Designing a minibinder against a Cytophagales lipopolysaccharide-assembly protein

Target sequence: MKSRSKNRFFYPVNKKWHSLSKYLVYSLLWSTLVIGLNSCLFSYSFSGASIPADVKTLFVDNFQNNATLGPANLGQDFTDRLREYYQQNSSLNLVDGNGDWSLRGNITSYTVAPIALTAQSQAASNRLTIAVSVTFESKQDDAKNFTQTFSQFADFPQTQTLAQAEPERIPEIFEKLLLDIFNKTAANW

Starting minibinder: SEEEEDEEKKELLDELGEYQEEYLKKQGDPQQLKILLEYVEEQKKNPKDYSIQSIQQHIKQIKSQ

Predicted starting complex, target first:
């Protein structure tokens, strides 16, 4: 009755098992590579890093241009860009009424002044400065509410008129203002 | 009616420019005034960049100040 089991433990180690070992190593390397790539992608998909989990909706009111100068559409342009910025950089849903967060305000200043004048030059630049008053309100935490003026600028050469500089300089200034506002609201929680 | 709308915009931009120029002349800074008067003249030349509502709203804002 004891004739066959003793030979079963002695498997010859031959070239076949080395071939299987290669496939197992390749499979493990491939799996590790795939797992590593997925981990990187998950790390990059986080949005609204500092926004509390119970904040889901945002109301952005129309920002009027209350400055004496500037393009007539400046307020609407800023409002549209502010809405887009939060849509692209957070998970908040825009609403037409009172949201969990609200942003209100207006453009308060649109000014141009010369800078870096030299005795010869006449190689001066002009500085466009735009300021925006922002009122932020949170339903969840009124201690975070604020009203603050944000101000940013861009320079242009004296060889350009203000009107010639505006297509490039206004978007440049707005990008800085949007970042400052977003950091104040979403990065300080 | 497109030419009629463009003419209405030009009239509104002229009105806006008059308010802006009046404000700037009171400031008394000749270098800023020169830059900003050039700007107002260019604004009048580009009515297609604005809506009637945006021009009217800006006029209203200046007058309320």
């Amino acid at each position: 009755m004891k004739s066959r089991s003793k030979n079963r433990f002695f498997y010859p180690v031959n070239k076949k098992w080395h071939s299987l070992s290669k496939y197992l190593v390749y499979s493990l390397l491939w799996s590790t590579l795939v797992i590593g790539l997925n981990s990187c992608l998950f790390s990059y998909s986080f949005s609204g890093a500092s926004i509390p989990a119970d904040v889901k909706t945002l109301f952005v009111d129309n920002f009027q241009n209350n400055a004496t100068l500037g393009p007539a559409n400046l307020g609407q342009d800023f409002t549209d860009r502010l809405r887009e910025y939060y849509q692209q950089n957070s998970s908040l849903n825009l609403v037409d009424g009172n949201g969990d967060w609200s942003l209100r305000g207006n453009i308060t200043s649109y000014t141009v002044a010369p800078i870096a004048l030299t005795a010869q030059s006449q190689a001066a630049s002009n500085r466009l400065t735009i300021a925006v008053s922002v009122t932020f309100e949170s339903k969840q935490d009124d201690a975070k509410n604020f009203t603050q003026t944000f101000s940013q600028f861009a320079d242009f050469p004296q060889t350009q008129t203000l009107a010639q500089a505006e297509p490039e300089r206004i978007p440049e200034i707005f990008e800085k203002l949007l970042l400052d506002i977003f950091n104040k609201t979403a990065a300080n929680w | 009616s497109e030419e009629e709308e463009d003419e209405e915009k030009k009239e509104l931009l002229d009105e806006l420019g008059e308010y802006q120029e009046e404000y700037l002349k009171k400031q008394g800074d000749p270098q800023q005034l020169k830059i900003l008067l050039e700007y107002v003249e260019e604004q009048k030349k580009n009515p297609k960049d604005y809506s009637i509502q945006s021009i009217q709203q800006h006029i209203k804002q200046i007058k309320s100040q």

The target was a lipopolysaccharide-assembly protein from Cytophagales, or possibly one domain of it. The site comprised a loop from Gln64 to Asn73, a strand around Val112, and the stretch from Thr161 to Glu166 where a helix begins. The 65-residue binder started without a reliable docking position. All structures and outcomes here are computed predictions, unverified by experiment.

The first candidate combined Q20R, Q31E and H58Q, which increased the binder's predicted affinity. A defined complex emerged, with Arg20 on the binder's first helix hydrogen bonding to the backbone of target Thr68 and Gly70. On the third helix, Gln58 bonded to the backbone of target Asn65 and rested against Ala72, while Glu31 on the second only grazed target Pro114. Long polar side chains plausibly suited the loop's exposed backbone, though no mutation was tested alone. This became the baseline, the design on which further mutations were made.

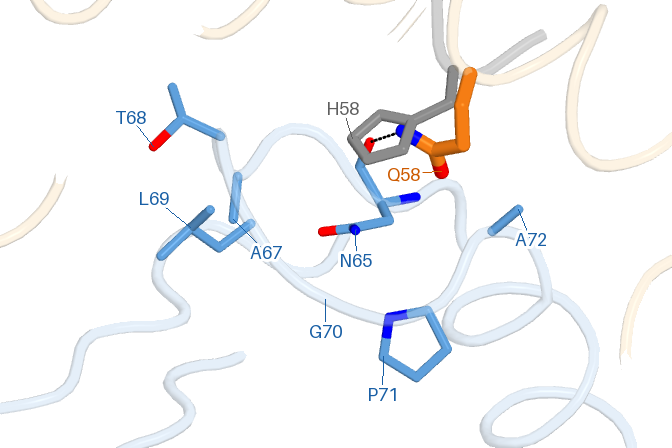
H58Q beside target Asn65 and Ala72, with the old side chain gray, the new one orange and target residues blue. Only one of the repeated predictions is pictured each time, with dashes for its possible hydrogen bonds; the description keeps to bonds found in a majority of the models.

Together, L24H, I35V and I55Y probably left the binder holding the target far less tightly, and they were dropped. In the baseline, binder Ile35 sat against target Val112 and Leu162, Ile55 met target Ala72, and Leu24 skimmed target Thr68. The candidate had no dependable placement. Shortening Ile35 may have loosened a hydrophobic patch, or the bulky tyrosine may have crowded the loop.

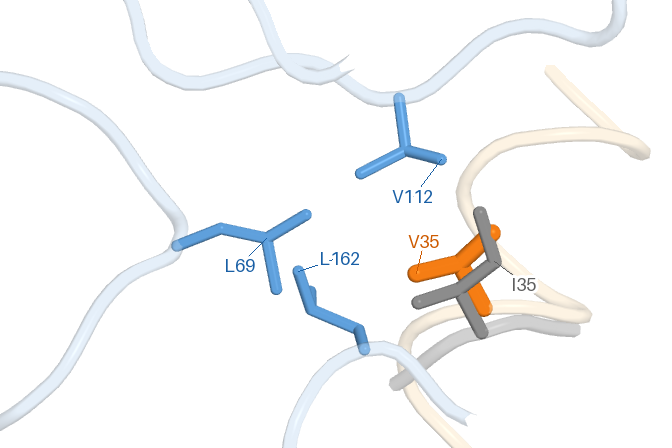
I35V with target Leu69, Val112 and Leu162.

For Y39G, Q43F and S54I, the computed verdict was much worse binding, so the baseline stood. Tyr39, on the binder's second helix, had bridged two parts of the target, lying against Leu69, Gly70, Leu162 and Ala163 and hydrogen bonding to Glu166 and the Gly70 backbone. Glycine has no side chain to do this, which could explain why no clear complex formed. The greasier binder residues at 43, near target Pro71, and at 54, near target Asn73, may also have contributed.

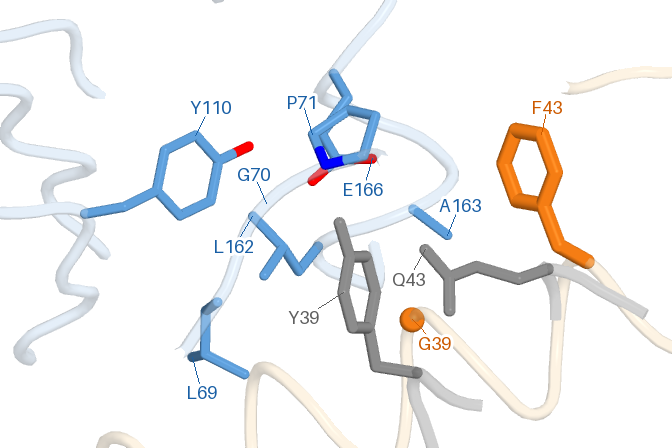
Y39G and Q43F, overlaid on the baseline pose, among target Leu69, Gly70, Pro71 and Glu166.

With E38H, Y39N and E42H in place, the modelled grip on the target was far weaker than the baseline's. Binder Glu38 and Glu42 had leaned on target Thr161 and Ala163 respectively, and asparagine was probably too short to span the gap that Tyr39 filled. The candidate lacked a convincing pose and was set aside.

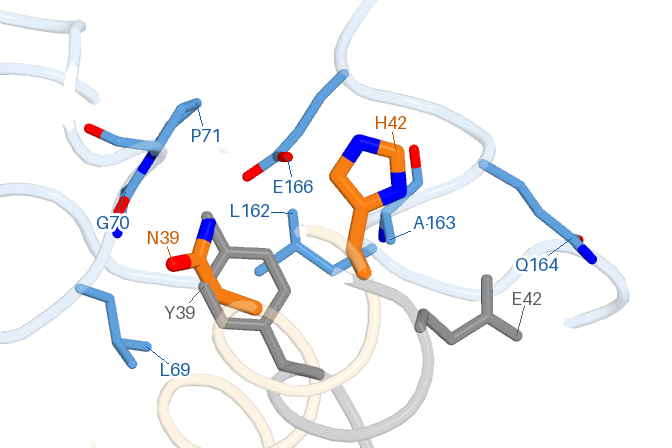
Y39N and E42H, overlaid on the baseline pose, near target Gly70, Ala163 and Glu166.

All told, the Q58F and Q61A candidate was predicted to bind much more weakly, and it was not kept. Its position on the target became uncertain. Binder Gln61 had only brushed target Asn65 and Asn66, so the likelier cause was Phe58, whose ring cannot reproduce glutamine's hydrogen bond to the target's Asn65 backbone.

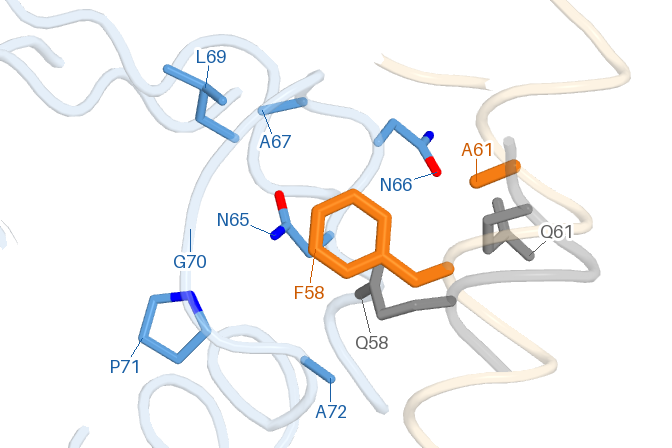
Q58F and Q61A along target Asn65, Asn66 and Ala72.

After S54D, predicted binding improved. On the binder's third helix, aspartate lay against target Ala72 and Asn73 just as serine had. Elsewhere, binder Gln61 gained a hydrogen bond to target Asn66, while binder Tyr50 and Gln58 lost their packing against target Pro71 and Asn65 respectively. The gain belonged to this single mutation, although the contacts did not clearly explain it. Asp54 joined the baseline.

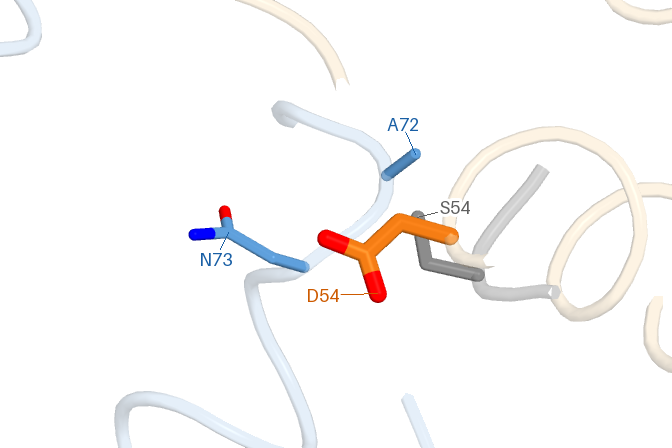
S54D next to target Ala72 and Asn73.

The Q43Y and D54H pair sharply decreased the binder's computed affinity. Binder Tyr43 settled against target Gly70 and Pro71, which glutamine had scarcely reached, and hydrogen bonded to Glu166. Binder His54 kept target Ala72 but traded Asn73 for Gln76. Losing the favorable aspartate may have outweighed the added contacts, a reminder that a busier interface need not be a better one. Neither mutation was retained.

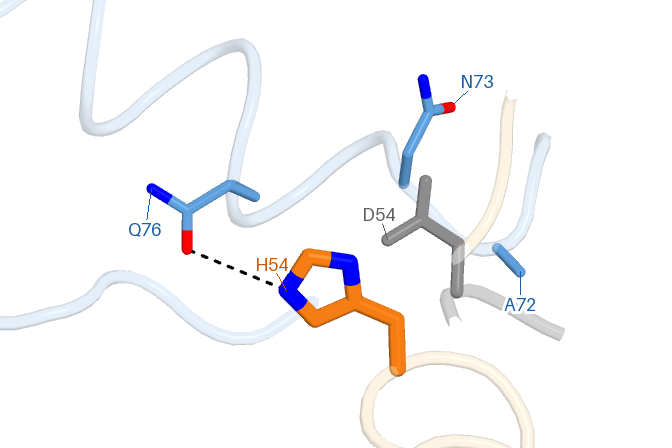
D54H with target Ala72, Asn73 and Gln76.

R20S with Y39S was expected to leave the binder far more loosely attached, and the baseline stayed. Binder Arg20 and Tyr39 had both hydrogen bonded to the backbone of target Gly70 and pressed against Leu69. Two short serines presumably could not reach that loop, and no trustworthy arrangement was found.

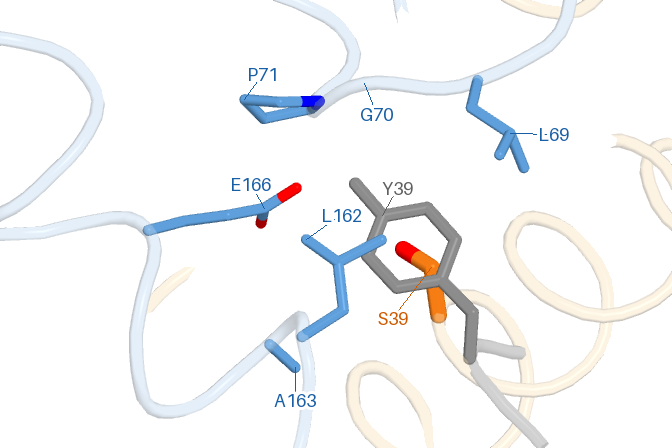
Y39S, overlaid on the baseline pose, facing target Leu69, Gly70, Leu162 and Glu166.

The predicted verdict on Q43K and Q61N was improved binding. Where binder Gln43 had hardly touched the target, Lys43 formed a salt bridge with target Glu166. Binder Asn61 kept glutamine's hydrogen bond to target Gln64 and exchanged the one to Asn66 for the Asn65 backbone, which binder Gln58 released. Binder Glu42 also gained a bond to target Thr161, and Tyr50 settled onto target Pro71 and Ala72. Charge pairing is an appealing explanation, but the mutations were not separated. Both were carried forward.

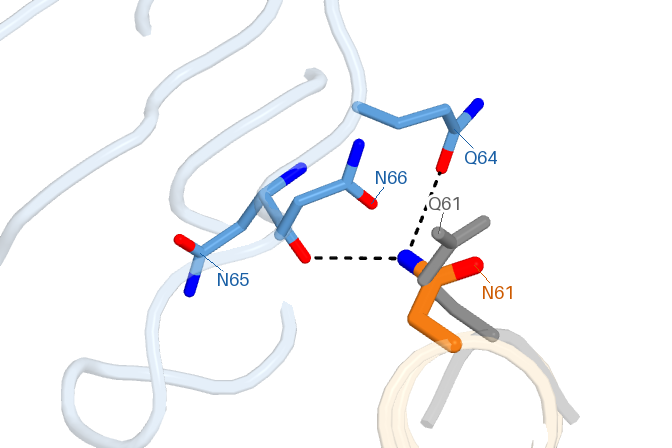
Q61N beside target Gln64, Asn65 and Asn66.

With Q58H and N61H, the target was engaged far less well in the prediction, and both were discarded. Binder Gln58 and Asn61 had shared the hydrogen bonding to target Gln64 and Asn65, and histidine rings may have been unable to match that geometry. Like the starting design, which also had His58, this candidate could not be placed reliably.

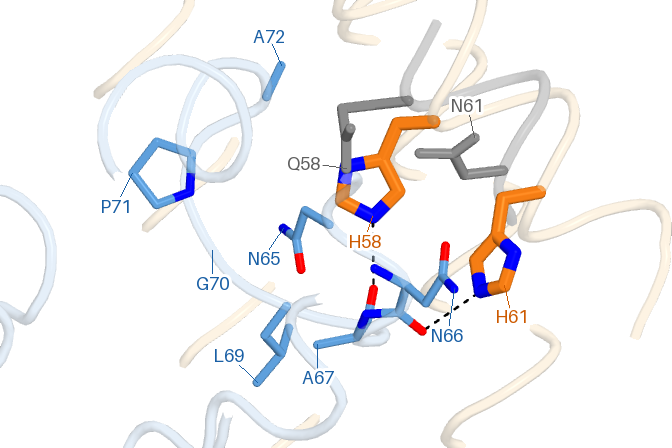
Q58H and N61H along target Asn65, Asn66 and Ala72.

Overall, the E22K and E38T candidate was modelled as binding more strongly, and it became the baseline. Binder position 22 had no lasting target contact before or after, and Thr38 only grazed target Thr161, where glutamate had rested. Binder Leu24 and Gln58 gained packing on target Thr68 and Asn65 respectively, while Leu36 lost target Leu69. The benefit may have been indirect, perhaps through the binder's reduced negative charge.

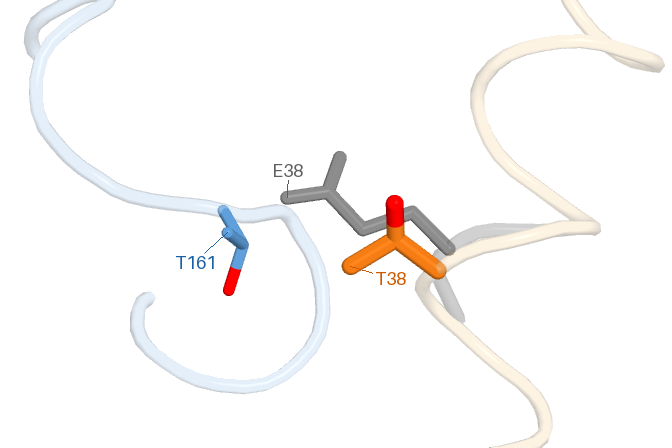
E38T next to target Thr161.

Computed binding deteriorated greatly after Q32R, Y50R and I62V, so none was kept. Binder Arg32 preserved glutamine's hydrogen bond to the backbone of target Val112 but lost Thr111. In a binder loop, Tyr50 had covered target Pro71, Ala72 and Asn73, whereas arginine reached only Ala72. Binder Val62 still met target Thr68, but binder Arg20 and Leu24 no longer packed there. Aromatic rings sit well against proline, so losing Tyr50 may have been part of the cost.

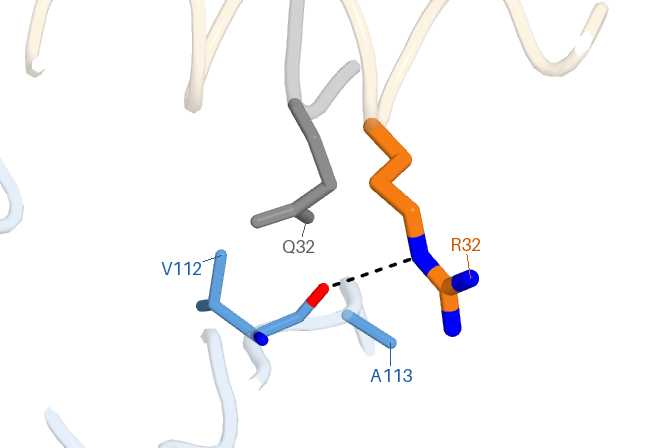
Q32R near target Val112 and Ala113, with the baseline binder overlaid on the candidate's pose.

Y39F alone greatly decreased the binder's predicted affinity and was rejected. Phenylalanine keeps the ring and lacks only the hydroxyl, yet the candidate had no dependable pose. This suggested that binder Tyr39's hydrogen bonds to target Glu166 and the Gly70 backbone were central, a reading that also fits the glycine, asparagine and serine candidates.

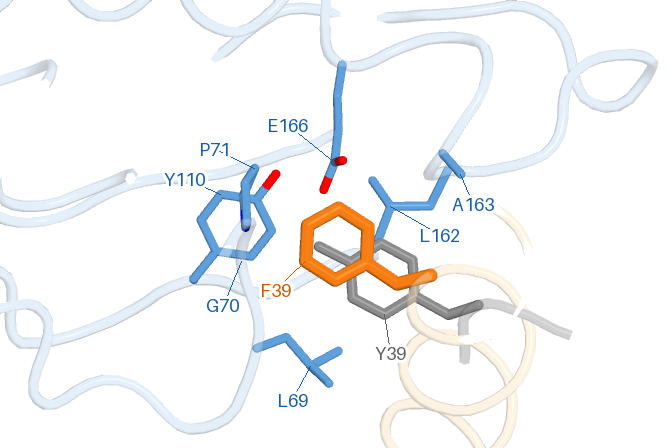
Y39F, overlaid on the baseline pose, among target Leu69, Gly70, Leu162 and Glu166.

R20T, I55Y and Q58Y left the binder with a much looser predicted hold, and the baseline was unchanged. No clear complex formed. Threonine was probably too short to replace binder Arg20 at the backbone of target Thr68 and Gly70, and two tyrosines may have overfilled the space beside target Ala72, which binder Ile55 and Gln58 had bordered.

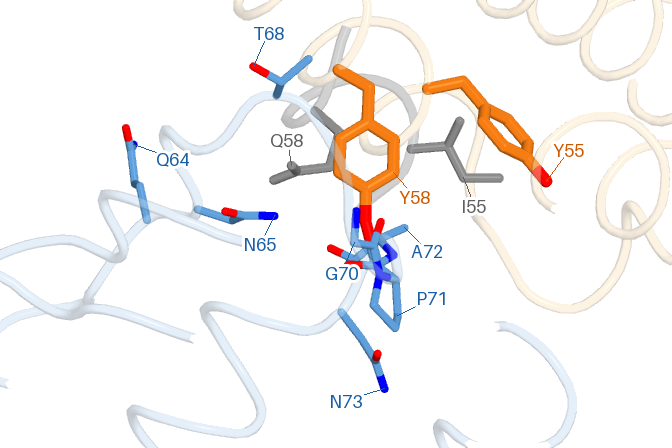
I55Y and Q58Y near target Asn65, Pro71 and Ala72.

For Y23E, L37K and V40T, the modelled verdict was better binding, and all three were kept. Binder Glu23 lay against target Thr68 as tyrosine had, while binder Gln27 gained a hydrogen bond to that threonine and Ile62 lost contact with it. Binder positions 37 and 40 had no persistent target contact in either form. More polar residues may have suited the binder's own surface, but the contacts left the cause open.

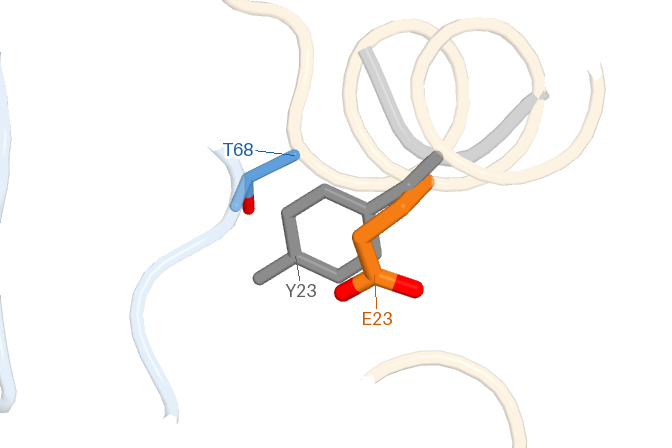
Y23E beside target Thr68.

That candidate was the best overall, with a confidently modelled interface and far better predicted binding than the start.

Final sequence: SEEEEDEEKKELLDELGEYREKELKKQGDPEQLKILKTYTEEKKKNPKDYSIQDIQQQIKNIKSQ

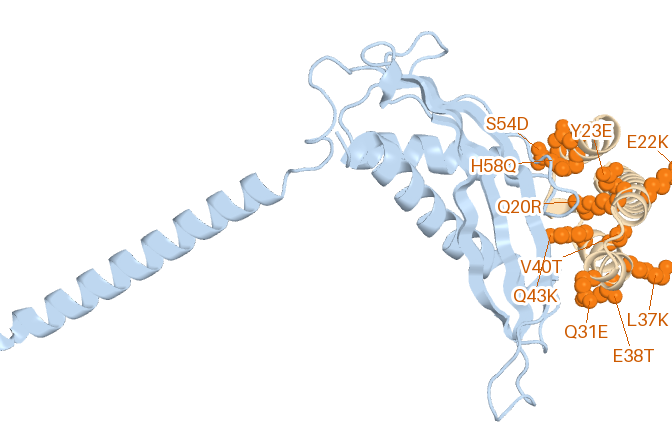
The final complex, with the target pale blue, the binder pale orange and side chains that differ from the start as orange spheres.

The predictions favor a binder that hydrogen bonds to the backbone of the target's Gln64 to Asn73 loop while also reaching Glu166. The clearest requirement is tyrosine at binder position 39, which does both. Aspartate is preferred over serine at binder position 54, beside target Ala72 and Asn73. Evidence from grouped mutations supports a long donor, Arg20, at target Thr68 and Gly70, the amides Gln58 and Asn61 at target Asn65, and a positive Lys43 opposite target Glu166. Binder Gln32 and Ile35 at target Val112, and the ring of binder Tyr50 on target Pro71, complete the interface.

The predictions argue against removing the hydroxyl of binder Tyr39 and, less directly, against shortening Arg20 or placing rings at binder positions 55 and 58. Along this target's loop, they lean toward polar side chains with the reach to meet its backbone.